Scientist: The target is a bacterial metal-sulfur cluster assembly factor: MSREMQLTPKVLRESVEAALARVVDPCSIATGVPISLPEMGLVERIEIDEGAVAVTLRLTSPICLQVGNIVSAVEERIGSIEGVTSARCEVNPAGEWLPTMMSTTAREELRRRRNERNLAVAPAAGIAR

The starting minibinder is: SKELYRFVRKLIYEFAKNRPKKYKILERMKKSGSSPEIIDDYKDWMKDEKENFFKMIRKILNQ

Predicted starting complex, target first:
Amino acid sequence: MSREMQLTPKVLRESVEAALARVVDPCSIATGVPISLPEMGLVERIEIDEGAVAVTLRLTSPICLQVGNIVSAVEERIGSIEGVTSARCEVNPAGEWLPTMMSTTAREELRRRRNERNLAVAPAAGIAR
Amino acid sequence: SKELYRFVRKLIYEFAKNRPKKYKILERMKKSGSSPEIIDDYKDWMKDEKENFFKMIRKILNQ
């Protein structure tokens, strides 16, 4: 029983995924809606080699002034996991994001937010189309 | 300032350069049989992205 491995590749991967779930996307169409990187479909790849973790992200927009903050947050959270010896995060500039990569819940929440925004400013008369 | 306008012009150029990629994705989704709901979401998201981008531009220029 003394040889129970708490840092098996499966356990470490689950810890990395849990850490990513705590990082909110500040630059997507989800600005102001707390949707995590995995739920937005922004995690392209997770590579784990012993204690070395490398995360590759994609973005929903080619222009994101918050990229450095996102990368730092990912590296900080993953680097704090016991057993991680290095944490790297980068964005794939050629990465394609598709709406189907979002969780159903995230997509529904974004649609609800858009509808609320439209109702708040919609004209009373429906002449404009 | 001159440096600010150059920075903004670069941002607009990069946004415009990337826009054809999104239209290609939209066409690919249509050809692959994506549901009308998902296609409409992507169209709406493209509009929101553009609106948010130019909101950001206006904020930069008003600083």
């Amino acid at each position: 029983m003394s040889r129970e491995m708490q840092l098996t590749p499966k356990v470490l991967r689950e810890s990395v995924e849990a850490a990513l779930a705590r990082v909110v996307d500040p630059c997507s169409i989800a600005t102001g809606v707390p949707i995590s990187l995995p739920e937005m479909g922004l995690v392209e790849r997770i590579e784990i080699d012993e204690g070395a973790v490398a995360v590759t992200l994609r973005l929903t927009s080619p222009i994101c002034l918050q990229v450095g903050n996102i990368v730092s947050a990912v590296e900080e959270r993953i680097g704090s996991i016991e057993g991680v010896t290095s944490a790297r995060c980068e964005v794939n500039p050629a990465g394609e994001w598709l709406p189907t990569m979002m969780s159903t819940t995230a997509r529904e929440e974004l649609r609800r937010r858009r509808n609320e925004r439209n109702l708040a400013v919609a004209p009373a008369a429906g002449i404009a189309r | 300032s001159k440096e600010l306008y150059r920075f903004v012009r670069k941002l607009i150029y990069e946004f415009a350069k990337n826009r054809p990629k999104k239209y290609k994705i939209l066409e690919r989704m249509k050809k692959s049989g994506s549901s009308p709901e998902i296609i409409d979401d992507y169209k709406d998201w493209m509009k929101d992205e553009k609106e948010n981008f130019f909101k950001m531009i206006r904020k930069i220029l008003n600083q």

Colleague: The structures and binding effects, however plausible, are only predictions.

Scientist: What does Phe15Tyr, in the binder's first helix, do in the first trial?

Colleague: The predicted effect is neutral. Either ring only grazes the target's Ile63, so the added hydroxyl seems to offer little. The starting design remains the current lead.

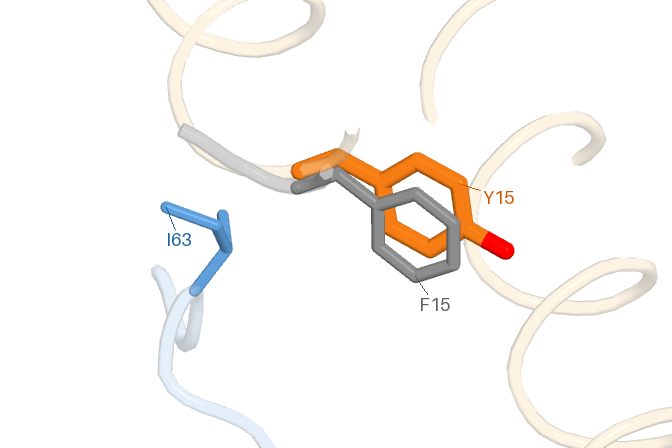
Phe15Tyr beside the target's Ile63, with the old side chain gray, the new one orange and target residues blue. Here and below, any dashes link polar atoms that lie close in one sampled model; the discussion ignores those that don't recur across predictions.

Scientist: And Glu37Tyr/Trp45Val, in the second helix?

Colleague: That pair ranks worse and is dropped. Tyrosine gives up Glu37's salt bridge with the target's Arg111. Valine keeps Trp45's packing against the target's Ile29 and Trp97 but no longer reaches Thr60. This trial cannot separate the two effects.

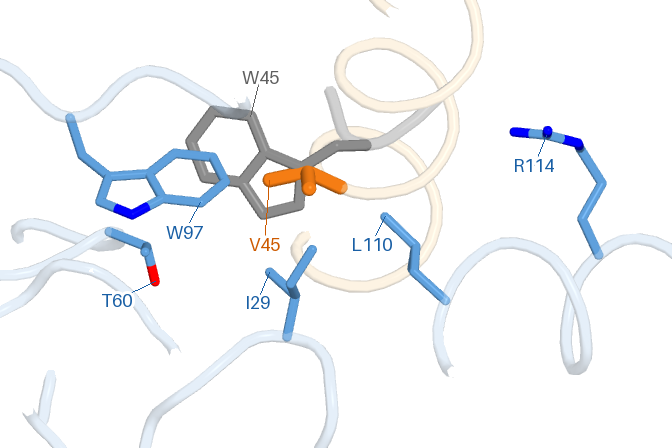
Trp45Val with the target's Ile29, Thr60 and Trp97.

Scientist: What about Ile60Lys, near the binder's end?

Colleague: Computed binding holds steady. Both side chains just brush the target's Leu65, which may explain why a charge is tolerated here.

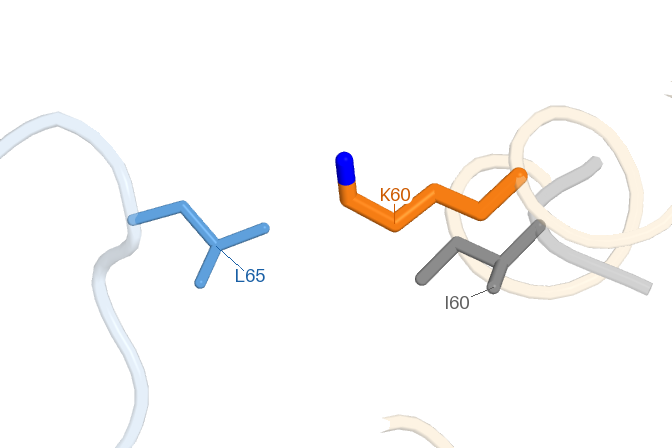
Ile60Lys beside the target's Leu65.

Scientist: How does Ile25Arg fare, in the first helix?

Colleague: It ranks level with the current lead. Isoleucine rests against the target's Glu96 and Leu98; arginine keeps the Leu98 contact and forms a salt bridge with Glu96. Elsewhere, the binder's Asp44 loses its bridge to Arg114, possibly offsetting the gain.

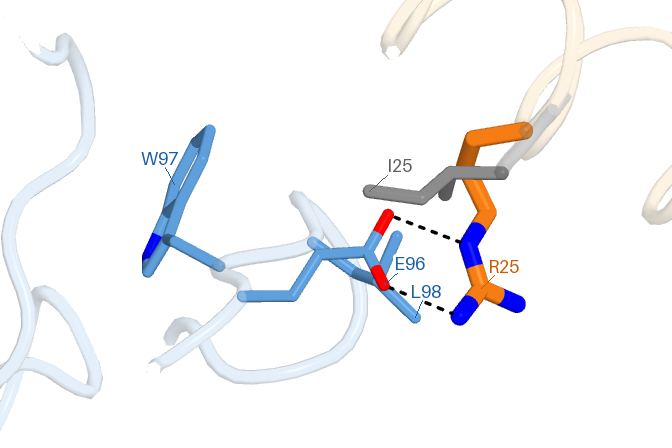
Ile25Arg with the target's Glu96, Trp97 and Leu98.

Scientist: And Asn18Trp, in the same helix?

Colleague: It is expected neither to help nor to hurt. Asparagine lies against the target's Pro62, and the larger ring also covers Ser61. However, the binder's Glu49 loses its hydrogen bond to that serine, so these may cancel.

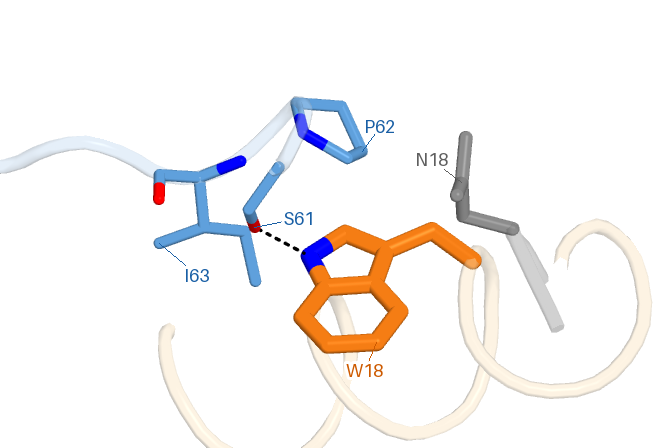
Asn18Trp with the target's Ser61, Pro62 and Ile63.

Scientist: What happens with Asp41Arg/Asp44Tyr, in the second helix?

Colleague: The pair is predicted to diminish binding sharply. Asp41 and Asp44 formed salt bridges with the target's Arg111 and Arg114, respectively. The variant has no reliable placement, so its contacts are unknown, but removing both acids and adding a positive charge beside arginines plausibly causes repulsion.

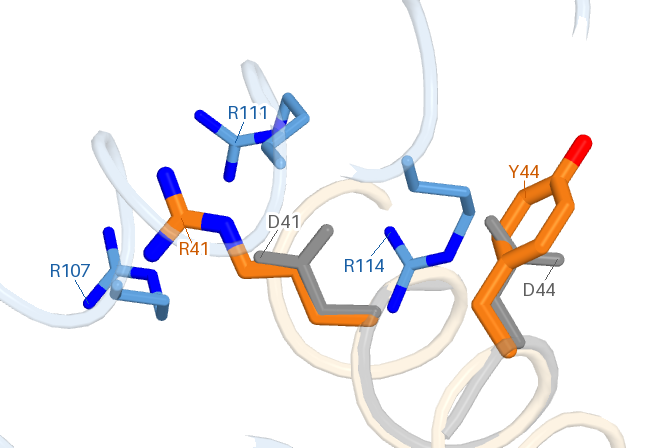
Asp41Arg/Asp44Tyr laid onto the earlier design's pose, with the target's Arg107, Arg111 and Arg114.

Scientist: What does Glu37Gln do?

Colleague: Computed binding hardly moves. Glutamine still leans on the target's Arg111 without the salt bridge, so this charge looks dispensable.

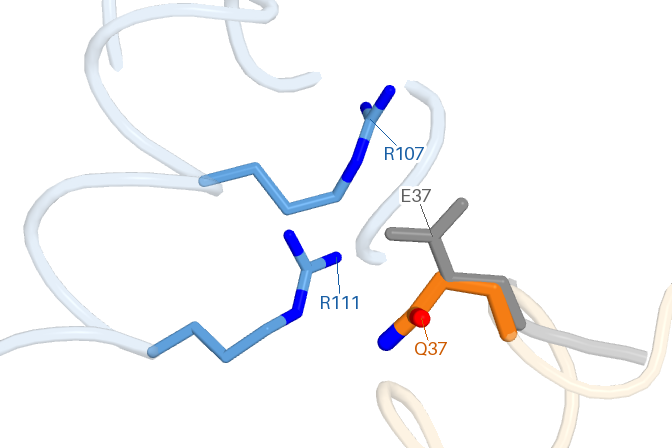
Glu37Gln with the target's Arg107 and Arg111.

Scientist: And Ile25Val/Asp44Ala, one in each helix?

Colleague: Together they rank about the same as the current lead. The shorter valine draws back from the target's Glu96 and Leu98, while alanine touches Arg114 but cannot pair with its charge. Neither the snug fit nor that bridge seems essential.

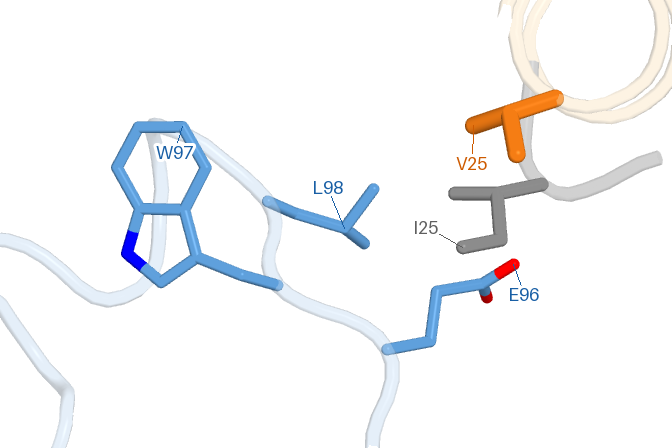
Ile25Val with the target's Glu96, Trp97 and Leu98.

Scientist: How about Glu14Asp/Asp41Ala, also across both helices?

Colleague: The predicted effect is negative, and the variant's position on the target is uncertain. Glu14 only skimmed the target's Ile63, whereas Asp41 paired with Arg111. Losing that acid is the likelier cause, though neither mutation is isolated.

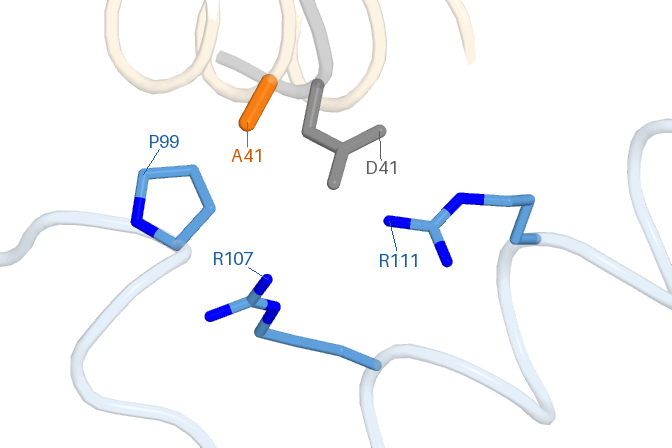
Asp41Ala with the target's Pro99, Arg107 and Arg111.

Scientist: What comes of Asp48Glu, further along the second helix?

Colleague: Predicted binding is essentially unchanged. Either acid bridges the target's Arg114 and Arg117, and glutamate's extra packing against Arg117 brings no clear benefit.

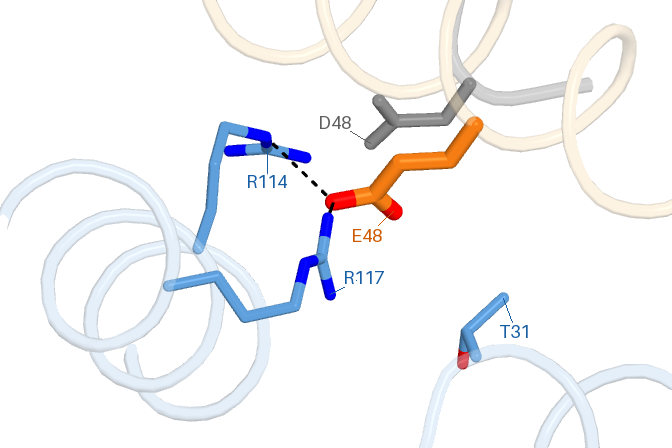
Asp48Glu with the target's Thr31, Arg114 and Arg117.

Scientist: And Asp44Tyr alone?

Colleague: It ranks on a par with the current lead, still the starting design. Tyrosine lies against the target's Arg114 without the salt bridge. That points to Asp41Arg as the main problem in the earlier pair.

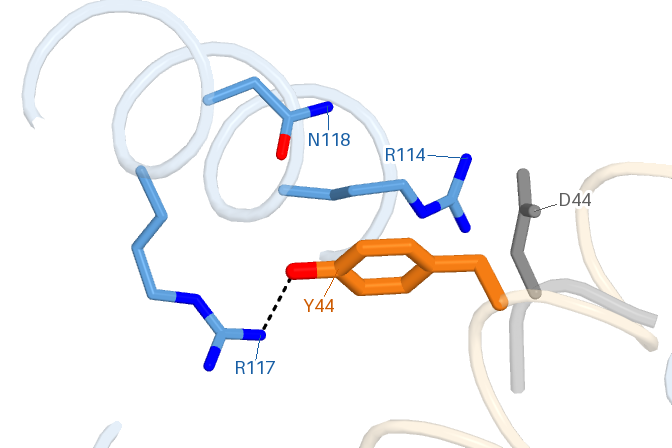
Asp44Tyr with the target's Arg114, Arg117 and Asn118.

Scientist: What does Asp41Glu do?

Colleague: It is predicted to boost binding, and becomes the current lead. Aspartate paired only with the target's Arg111. Glutamate, one methylene longer, also bridges to Arg107 and rests on Pro99, although some packing by the binder's Ile25, Met29 and Glu37 is lost. Keeping the charge while extending its reach probably explains the gain.

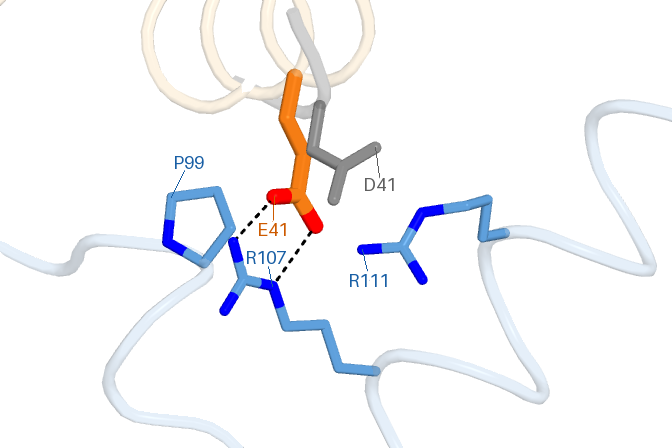
Asp41Glu with the target's Pro99, Arg107 and Arg111.

Scientist: With Glu41 in place, how does Glu49His fare in that helix?

Colleague: Computed binding goes down, so Glu49 stays. Both residues press against the target's Ser61 and hydrogen-bond to it, so the contacts do not explain the drop.

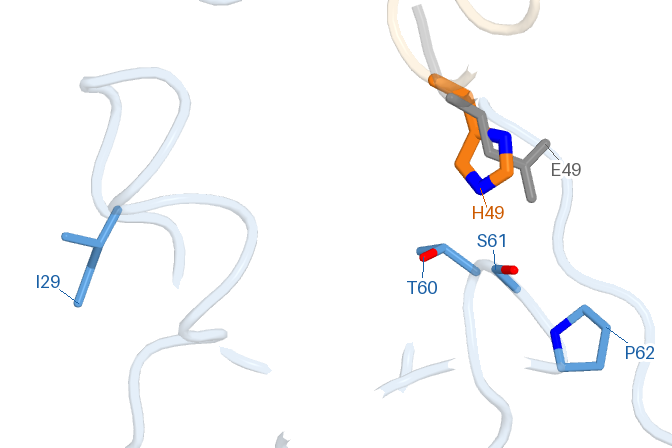
Glu49His with the target's Ile29, Thr60, Ser61 and Pro62.

Scientist: And Ile25Lys/Ile38Leu, one in each helix?

Colleague: This combination is expected to hurt and is not kept. Lysine replaces packing on the target's Glu96 with a salt bridge, and hydrogen-bonds to the Trp97 backbone. Leucine sits on Thr100 as isoleucine did. Other contacts shift, with the binder's Glu49 and Met56 losing their packing on Ser61 and Leu65. Those losses may outweigh the new bonds, but neither mutation can be singled out.

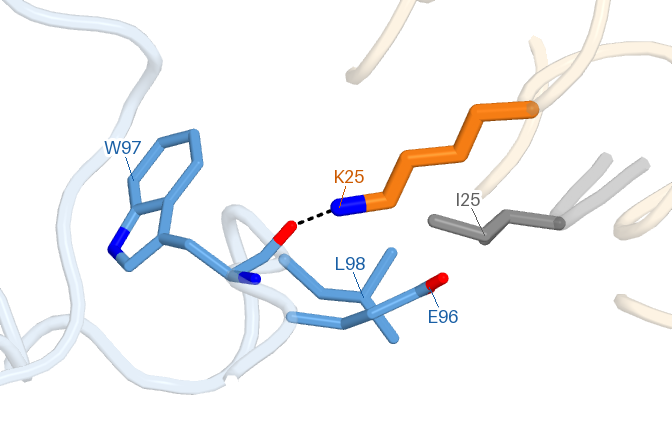
Ile25Lys with the target's Glu96, Trp97 and Leu98.

Scientist: What about Trp45Val, without the change at 37?

Colleague: It ranks better and joins Glu41 in the current lead. Here tryptophan lay against the target's Thr60 and Trp97. Valine nestles among Ile29, Trp97 and Pro99, and the binder's Asn52 gains a hydrogen bond to the target's Ser28 backbone. A smaller hydrophobic side chain may let the helix settle more snugly. This casts suspicion on Glu37Tyr in the earlier pair, although that design also lacked Glu41.

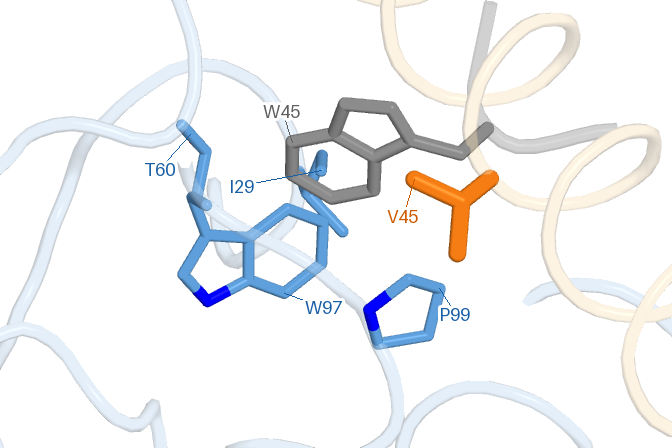
Trp45Val with the target's Ile29, Thr60, Trp97 and Pro99.

Scientist: And Asn18Asp/Tyr42Gln, in the first and second helices?

Colleague: The predicted effect is positive, and both are carried forward. Aspartate keeps asparagine's contact with the target's Pro62, while glutamine trades tyrosine's packing on Pro99 for glancing contact with Leu98 and Pro99. These contacts leave the gain unexplained, and neither mutation can take sole credit.

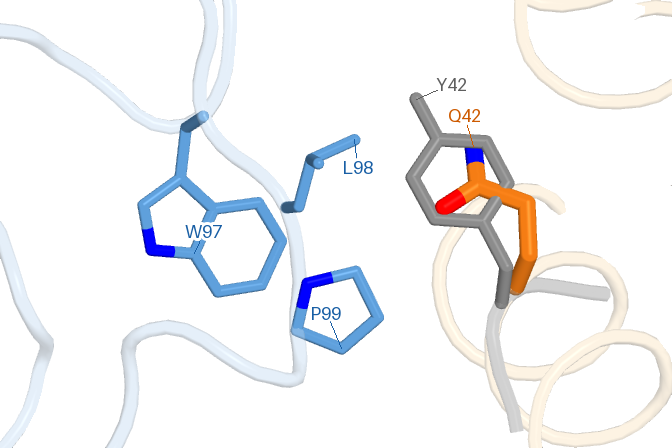
Tyr42Gln with the target's Trp97, Leu98 and Pro99.

Scientist: Which design is best overall?

Colleague: The one with Asn18Asp/Asp41Glu/Tyr42Gln/Trp45Val, which ranks far better than the start and has a confidently predicted interface: SKELYRFVRKLIYEFAKDRPKKYKILERMKKSGSSPEIIDEQKDVMKDEKENFFKMIRKILNQ

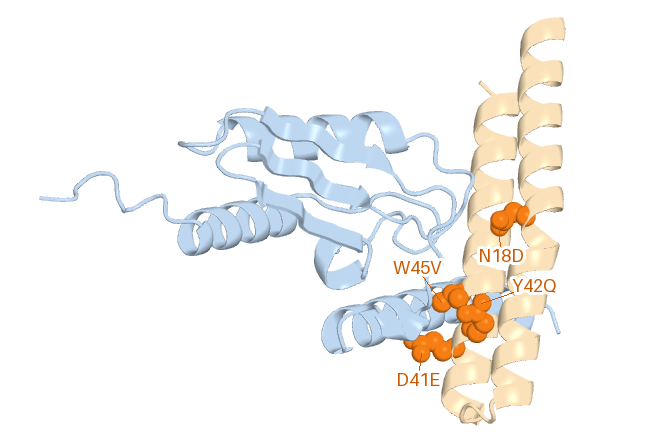
The whole final complex, with the target pale blue, the binder pale orange and side chains that differ from the start as orange spheres.

Scientist: What does this target want from a binder?

Colleague: The predictions favor acids facing its arginine-rich helix. Binder position 41 stands out, preferring glutamate, which in the final design pairs with the target's Arg107 and rests on Pro99. The binder's Asp44, Asp48 and Glu51 engage Arg114 or Arg117, though the charge at 44 appears optional.

Against the target's Ile29, Trp97 and Pro99, they favor a compact hydrophobic residue at binder position 45. The model also has polar anchors, from the binder's Glu49 to Ser61 and from Lys22 and Asn52 to the target's backbone. The binder's Leu11, Phe53 and Met56 supply nonpolar cover for Ile63 and Leu65.

The predictions argue against histidine at 49 and, less directly, against removing or reversing the charge at 41. They give no reason to add bulk at 18 or a positive charge at 25 just to gain contacts.